# Fitting a minibinder to a buckwheat seed albumin

How can a small protein cover a greasy surface while accommodating the charges around it? That is the problem posed by this site on the 2S seed storage albumin of Fagopyrum tataricum, where methionines, leucines and isoleucines lie beside arginines and glutamates.

Target sequence: RDEGFDLGETQMSSKCTRQVKMMEPELVKCNRYIAMDIMDDKYEEALSRIQGEGCESEEKFLRGCCVAMKEMEDECVCEWMKMMVENQKGRIGETLMRKGIRDLKELPNKCGISEMECHSRGNWYYV

Starting 81-residue minibinder: MITAEELLKKLNLKKFSFIDYFVKEVIEYLIKAEKGEIPKEDEIETIEDALEVIEKGFNKDDKDPKLLHKYLTERLKELNQ

Predicted complex (target, then binder):
Amino acid sequence: RDEGFDLGETQMSSKCTRQVKMMEPELVKCNRYIAMDIMDDKYEEALSRIQGEGCESEEKFLRGCCVAMKEMEDECVCEWMKMMVENQKGRIGETLMRKGIRDLKELPNKCGISEMECHSRGNWYYV
Amino acid sequence: MITAEELLKKLNLKKFSFIDYFVKEVIEYLIKAEKGEIPKEDEIETIEDALEVIEKGFNKDDKDPKLLHKYLTERLKELNQ
């Protein structure tokens, strides 16, 4: 691999790819939780109108997200978080990006998982 | 004007991202509207809300949000004719 791609930190191992795929239904709830937390009340109103169902609470999305955080190995949670940041890079404003990264870093604590050390191997790409 | 299904194929949405999930849901809503499943007045209000979210949340220089914003604006004009 020498075409100028450096995907080592964002590239997931087959082990972590498997865990992300297995937990995908719960990991998507992390996306919804973060979006609801970093966007204003217009996001929740728009989503509620689009869904047409009783709006799921921010708390319910977090609870589902935490199922994934508890089932996955710390290494694979960290790899997934790196992928989340990379997928959003350049697509949203700097203020929302900073808030989203903050929320990602706090997810383990909000799920009752202490001592997860993603930053011990270096920075998140844009922290 | 292309269909919402054609628009979805043009966008480079990521499953695991903070806000691209919202964009996908907006487009799926528009697909329902194209099938006649959504009252016109509800579609107008929903498009107006979605435009506000996109304007506040997305980088205005990024291709995909810009394309969605233009599409929604044109669709809103047609609905108000």
């Amino acid at each position: 691999r020498d075409e100028g791609f450096d995907l080592g930190e964002t590239q997931m191992s087959s082990k972590c790819t498997r865990q992300v795929k297995m937990m995908e239904p719960e990991l998507v709830k992390c996306n919804r939780y973060i979006a609801m937390d970093i966007m204003d009340d217009k996001y929740e109103e728009a989503l509620s109108r689009i869904q047409g169902e009783g709006c799921e609470s921010e708390e319910k999305f977090l609870r589902g997200c935490c199922v994934a955080m508890k089932e996955m190995e710390d290494e694979c949670v960290c790899e997934w978080m790196k992928m989340m940041v990379e997928n959003q890079k350049g697509r949203i404003g700097e203020t929302l990006m900073r808030k989203g990264i903050r929320d990602l870093k706090e997810l383990p604590n909000k799920c009752g998982i202490s001592e997860m050390e993603c930053h011990s191997r270096g920075n998140w790409y844009y922290v | 004007m292309i269909t919402a299904e054609e628009l979805l194929k043009k966008l480079n949405l990521k499953k695991f991202s903070f806000i691209d999930y919202f964009v996908k849901e907006v487009i799926e809503y528009l697909i329902k509207a194209e099938k006649g499943e959504i009252p016109k007045e509800d579609e107008i209000e929903t498009i107006e809300d979605a435009l506000e979210v996109i304007e506040k949340g997305f980088n205005k220089d990024d291709k995909d949000p810009k394309l969605l914003h233009k599409y929604l604006t044109e669709r809103l004009k047609e609905l108000n004719q």

None of these binders has been made or tested, and all structures and outcomes are computed. Replacements are always in the binder.

## F18Y+Y21F+F22M

Problem: If built, would F18Y+Y21F+F22M beat the starting design?

Solution: Probably not; they are predicted to be even, so the start stays. In the binder's loop, Y18 keeps a backbone hydrogen bond to target Q88 but trades target M84, M97 and L104 for neighbours including A35 and I38. On helix 2, F21 leaves target V28, and M22 swaps target A46 and I50 for M39. Gains and losses may cancel.

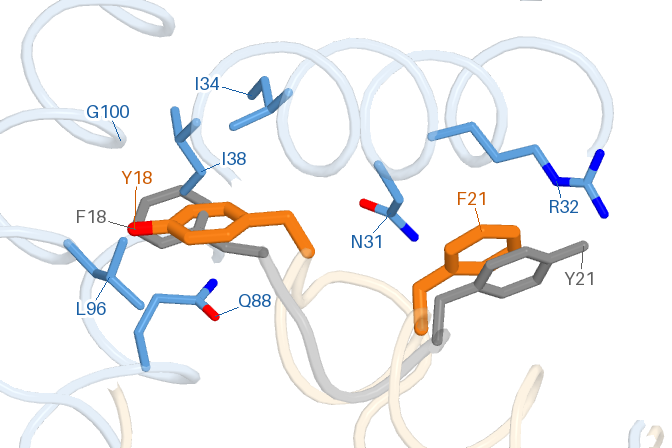
F18Y and Y21F, with old side chains gray, new ones orange, and target residues including R32, I34 and Q88 blue. These views use one predicted model apiece and draw its polar contacts as dashes; a bond that most other predictions lack is treated as absent in the text.

## K14Y+I19F+D20K

Problem: Is K14Y+I19F+D20K affinity-enhancing, affinity-reducing or neutral?

Solution: Affinity-reducing, by prediction, and it is dropped. Binder Y14 and F19 find new packing, but F19 loses the backbone hydrogen bond to target Q88. Reversing the charge at binder position 20 exchanges a salt bridge with target R91 for one with E24. Either lost link could matter.

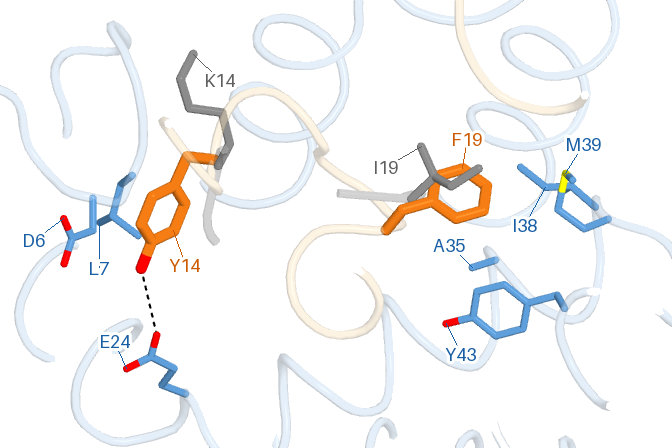
I19F and K14Y with target D6, L7, E24, M39 and Y43.

## I19L+D62Q

Problem: Is I19L+D62Q a tighter or looser binder than the best design so far?

Solution: Tighter, as modelled, and both replacements are kept. Binder L19 preserves the contacts with target M39, I92 and Q88. In another binder loop, Q62 gives up a salt bridge with target R91 and rests against G90, while binder N59 gains a hydrogen bond to target I92's backbone. The loops may fit better, though neither replacement is tested alone.

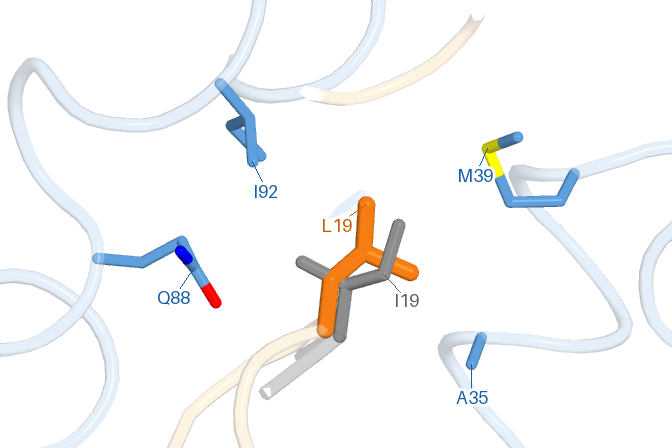
I19L with target A35, M39, Q88 and I92.

## I38V+E45K+P65A

Problem: Does I38V+E45K+P65A raise, lower or preserve binding?

Solution: It raises predicted binding, and all three carry forward. Binder V38 and A65 make no lasting target contact. On helix 3, K45 still lies against target R49 but cannot form glutamate's salt bridge, while binder T46 gains a hydrogen bond to that arginine. These contacts do not clearly explain the gain.

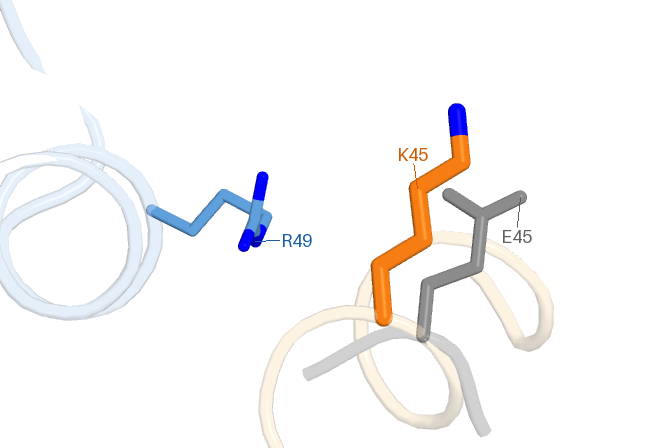
E45K beside target R49.

## V26L+L30M+H69K

Problem: Does V26L+L30M+H69K gain or lose affinity?

Solution: It gains slightly in the prediction and becomes the best design so far. On helix 2, L26 meets target I50 as valine does, and its longer side chain may fill that nonpolar contact better. Binder M30 and K69 stay off the target, though indirect effects are possible.

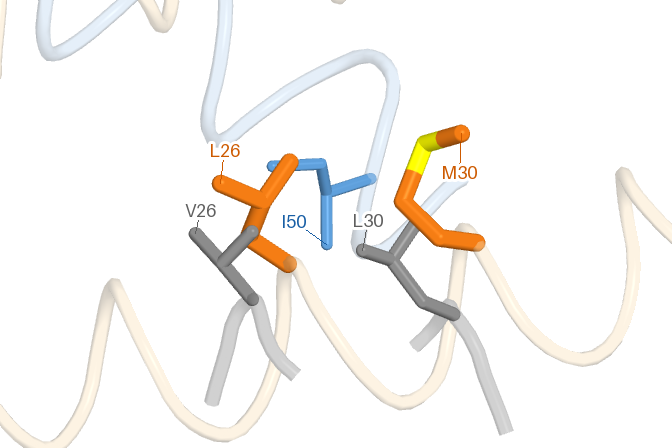
V26L and L30M with target I50.

## V53I+G57V

Problem: Does V53I+G57V help or harm binding?

Solution: It harms computed binding and is set aside. On helix 3, I53 adds target M39 to its contact with Y43. Binder V57 reaches target I92 and L96 while keeping the backbone hydrogen bond to G93. Extra packing does not explain a loss; perhaps this helix end needs glycine's flexibility.

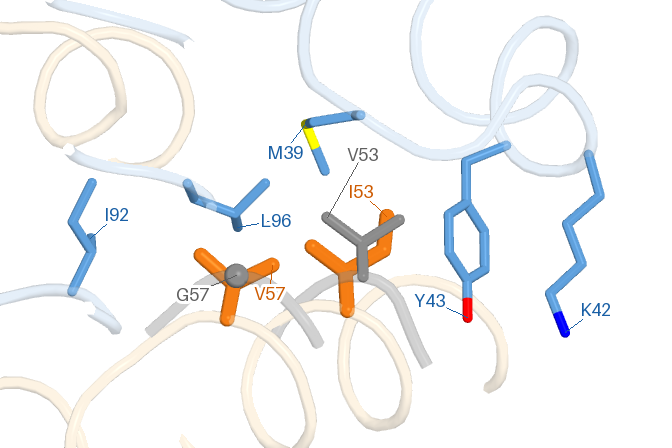
G57V and V53I with target M39, Y43, I92 and L96.

## S17T+K45D

Problem: Would S17T+K45D outdo the best design so far?

Solution: Probably not; the prediction is a tie, and neither replacement is kept. In the loop, T17 turns glancing contacts into a backbone hydrogen bond with target N31 and packing against Q88, also reaching N87. Binder D45 forms a salt bridge with target R49. Losses elsewhere, including binder F16 against target V28, may offset these additions.

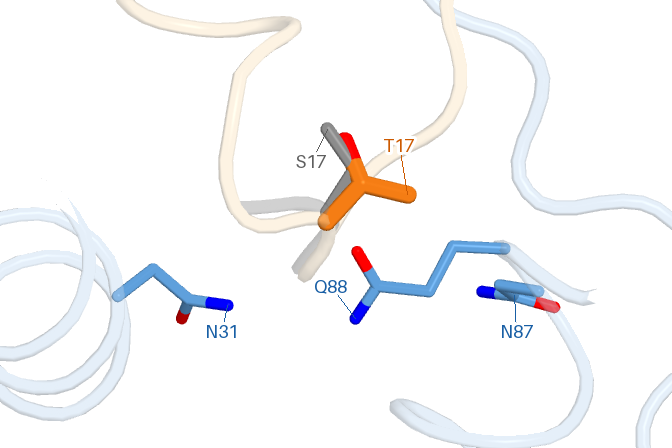
S17T with target N31, N87 and Q88.

## K15G+T46E+Q62Y

Problem: Does K15G+T46E+Q62Y count as enhancing, reducing or neutral for affinity?

Solution: Neutral, as computed, so the design is unchanged. Without its side chain, binder position 15 loses a salt bridge to target E24 and packing against F5 and L7. A new salt bridge from binder E46 to target R49 and a hydrogen bond from binder Y62 to target R91 may compensate.

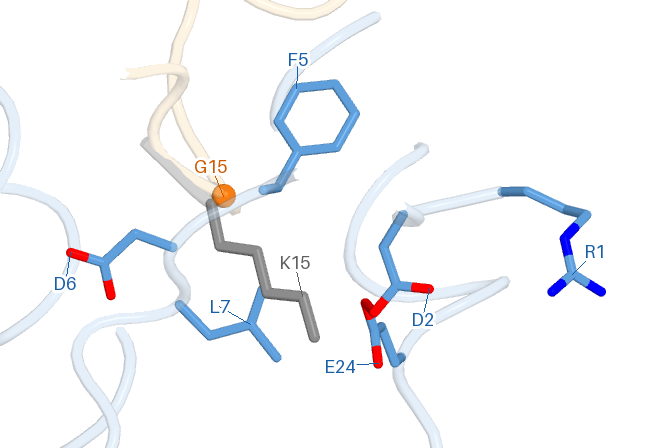
K15G with target F5, D6, L7 and E24.

## L26V+K45E

Problem: Does L26V+K45E bind more tightly or more loosely?

Solution: More loosely, by prediction, so binder L26 and K45 stay. Binder E45 regains its salt bridge to target R49, but the shorter V26 only grazes target I50. Since the earlier candidate with K45D holds even, weaker packing at position 26 is the likelier cause.

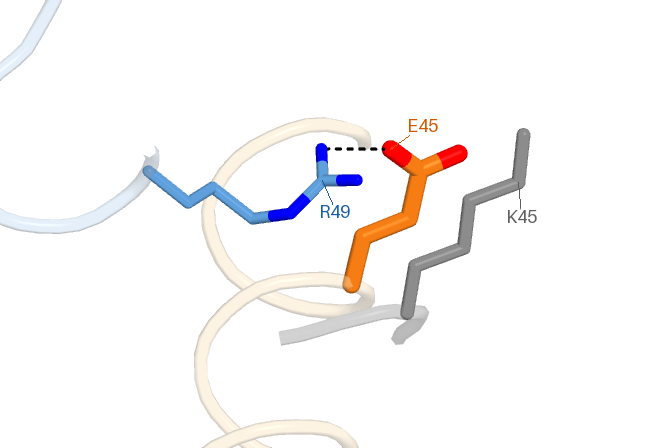
K45E beside target R49.

## K35E+D42K+F58M

Problem: Is binding raised, lowered or preserved by K35E+D42K+F58M?

Solution: Preserved, in the model, and the candidate is not adopted. Binder position 35 remains off the target, and position 42 only brushes target R49 with either charge. In the loop, M58 replaces phenylalanine's packing against target R91 with light contacts, a change that seems tolerable here.

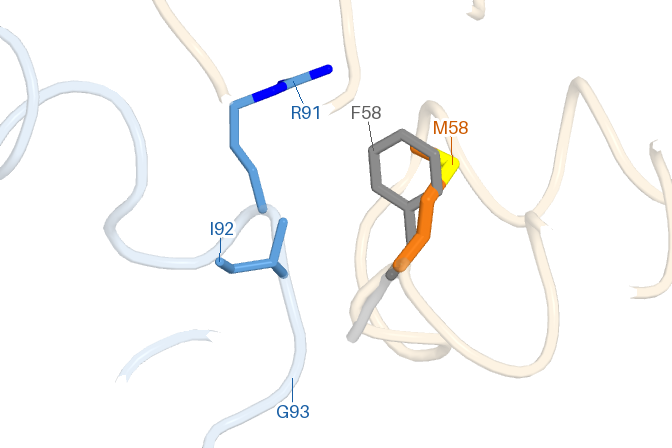
F58M with target R91, I92 and G93.

## N12Y+F18T+K24I

Problem: Is affinity gained or lost with N12Y+F18T+K24I?

Solution: Neither; predicted affinity is conserved, and nothing carries forward. Binder T18 surrenders broad packing, including target I34 and M84, but adds a hydrogen bond to Q88. Binder Y12 moves from target R91 to D6, and binder I24 keeps target F5 while losing a hydrogen bond to E3. New polar links may balance the missing ring.

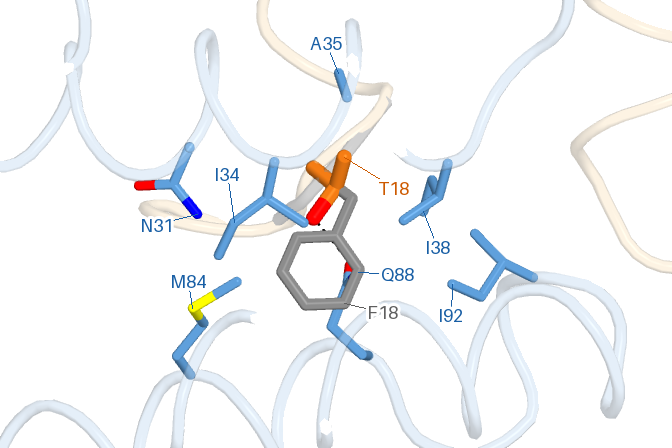
F18T with target I34, A35, M84 and Q88.

## D20W+D49F+E52V

Problem: Put plainly, is D20W+D49F+E52V helpful or harmful?

Solution: It greatly harms predicted binding and is discarded. Binder W20 loses the salt bridge to target R91 and finds little to rest on. On helix 3, F49 packs but forfeits bridges to target K42 and R49, while V52 stays against target K42. Removing three acids probably leaves these positive residues poorly partnered.

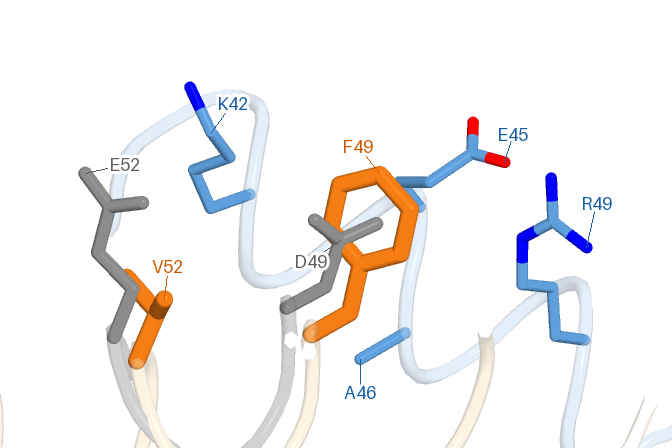
D49F and E52V with target K42, E45, A46 and R49.

## K45E+E55K+Q62N

Problem: If made, would K45E+E55K+Q62N surpass the best design so far?

Solution: Probably not; they are expected to be level, so nothing changes. Binder E45 again bridges to target R49, binder K55 has no stable target contact, and binder N62 lies against target R91 as glutamine does. Restoring this bridge brings no evident advantage.

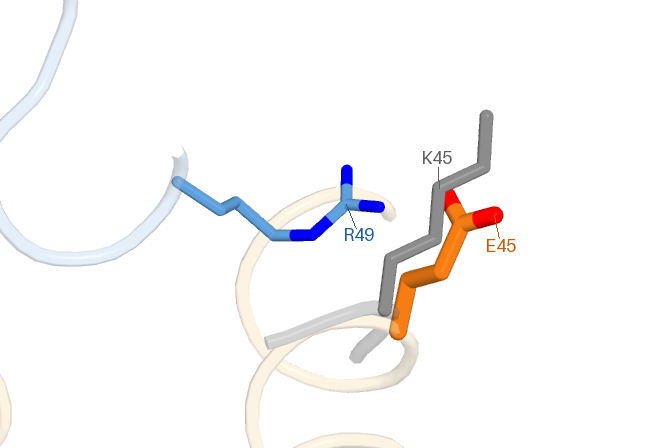
K45E with target R49.

## Y21K+F22L

Problem: Is Y21K+F22L affinity-enhancing, affinity-reducing or neutral?

Solution: Slightly enhancing, by prediction, and both are kept. On helix 2, L22 retains target L47 and I50, trading Y43 and A46 for A35. Binder K21 still lies along target V28 and R32, despite sharing the arginine's charge. Nearby, binder K15 and F16 regain backbone hydrogen bonds to target N31 and N87, which may outweigh the repulsion and lost contacts.

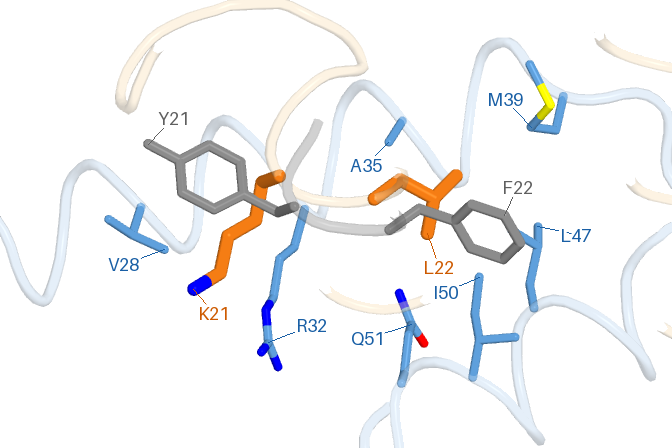
F22L and Y21K with target V28, R32, A35, L47 and I50.

## What this target wants

The best design overall carries I19L+Y21K+F22L+V26L+L30M+I38V+E45K+D62Q+P65A+H69K. It is predicted to bind far better than the start, with a confidently modelled interface.

Final sequence: MITAEELLKKLNLKKFSFLDKLVKELIEYMIKAEKGEVPKEDEIKTIEDALEVIEKGFNKDQKDAKLLKKYLTERLKELNQ

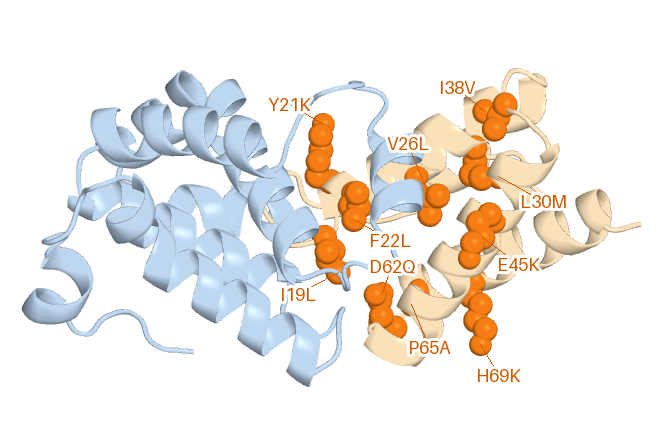
The final complex, with the target pale blue, the binder pale orange and changed side chains as orange spheres.

The predictions favor a binder loop that combines nonpolar side chains at 16, 18 and 19 with backbone hydrogen bonds to target N31, N87 and Q88, although position 18 tolerates tyrosine or threonine alongside other replacements. On helix 2, they favor leucines at 22 and 26 against target I50.

Around this core, the favored design keeps binder D20 and E25 paired with target R91 and R32, and the binder acids at 49 and 52 near target K42 and Y43. An acid at binder position 45 appears unnecessary. Judging from grouped replacements, the changes to avoid are stripping the acids at 20, 49 and 52, shortening L26, and enlarging V53 and G57 together.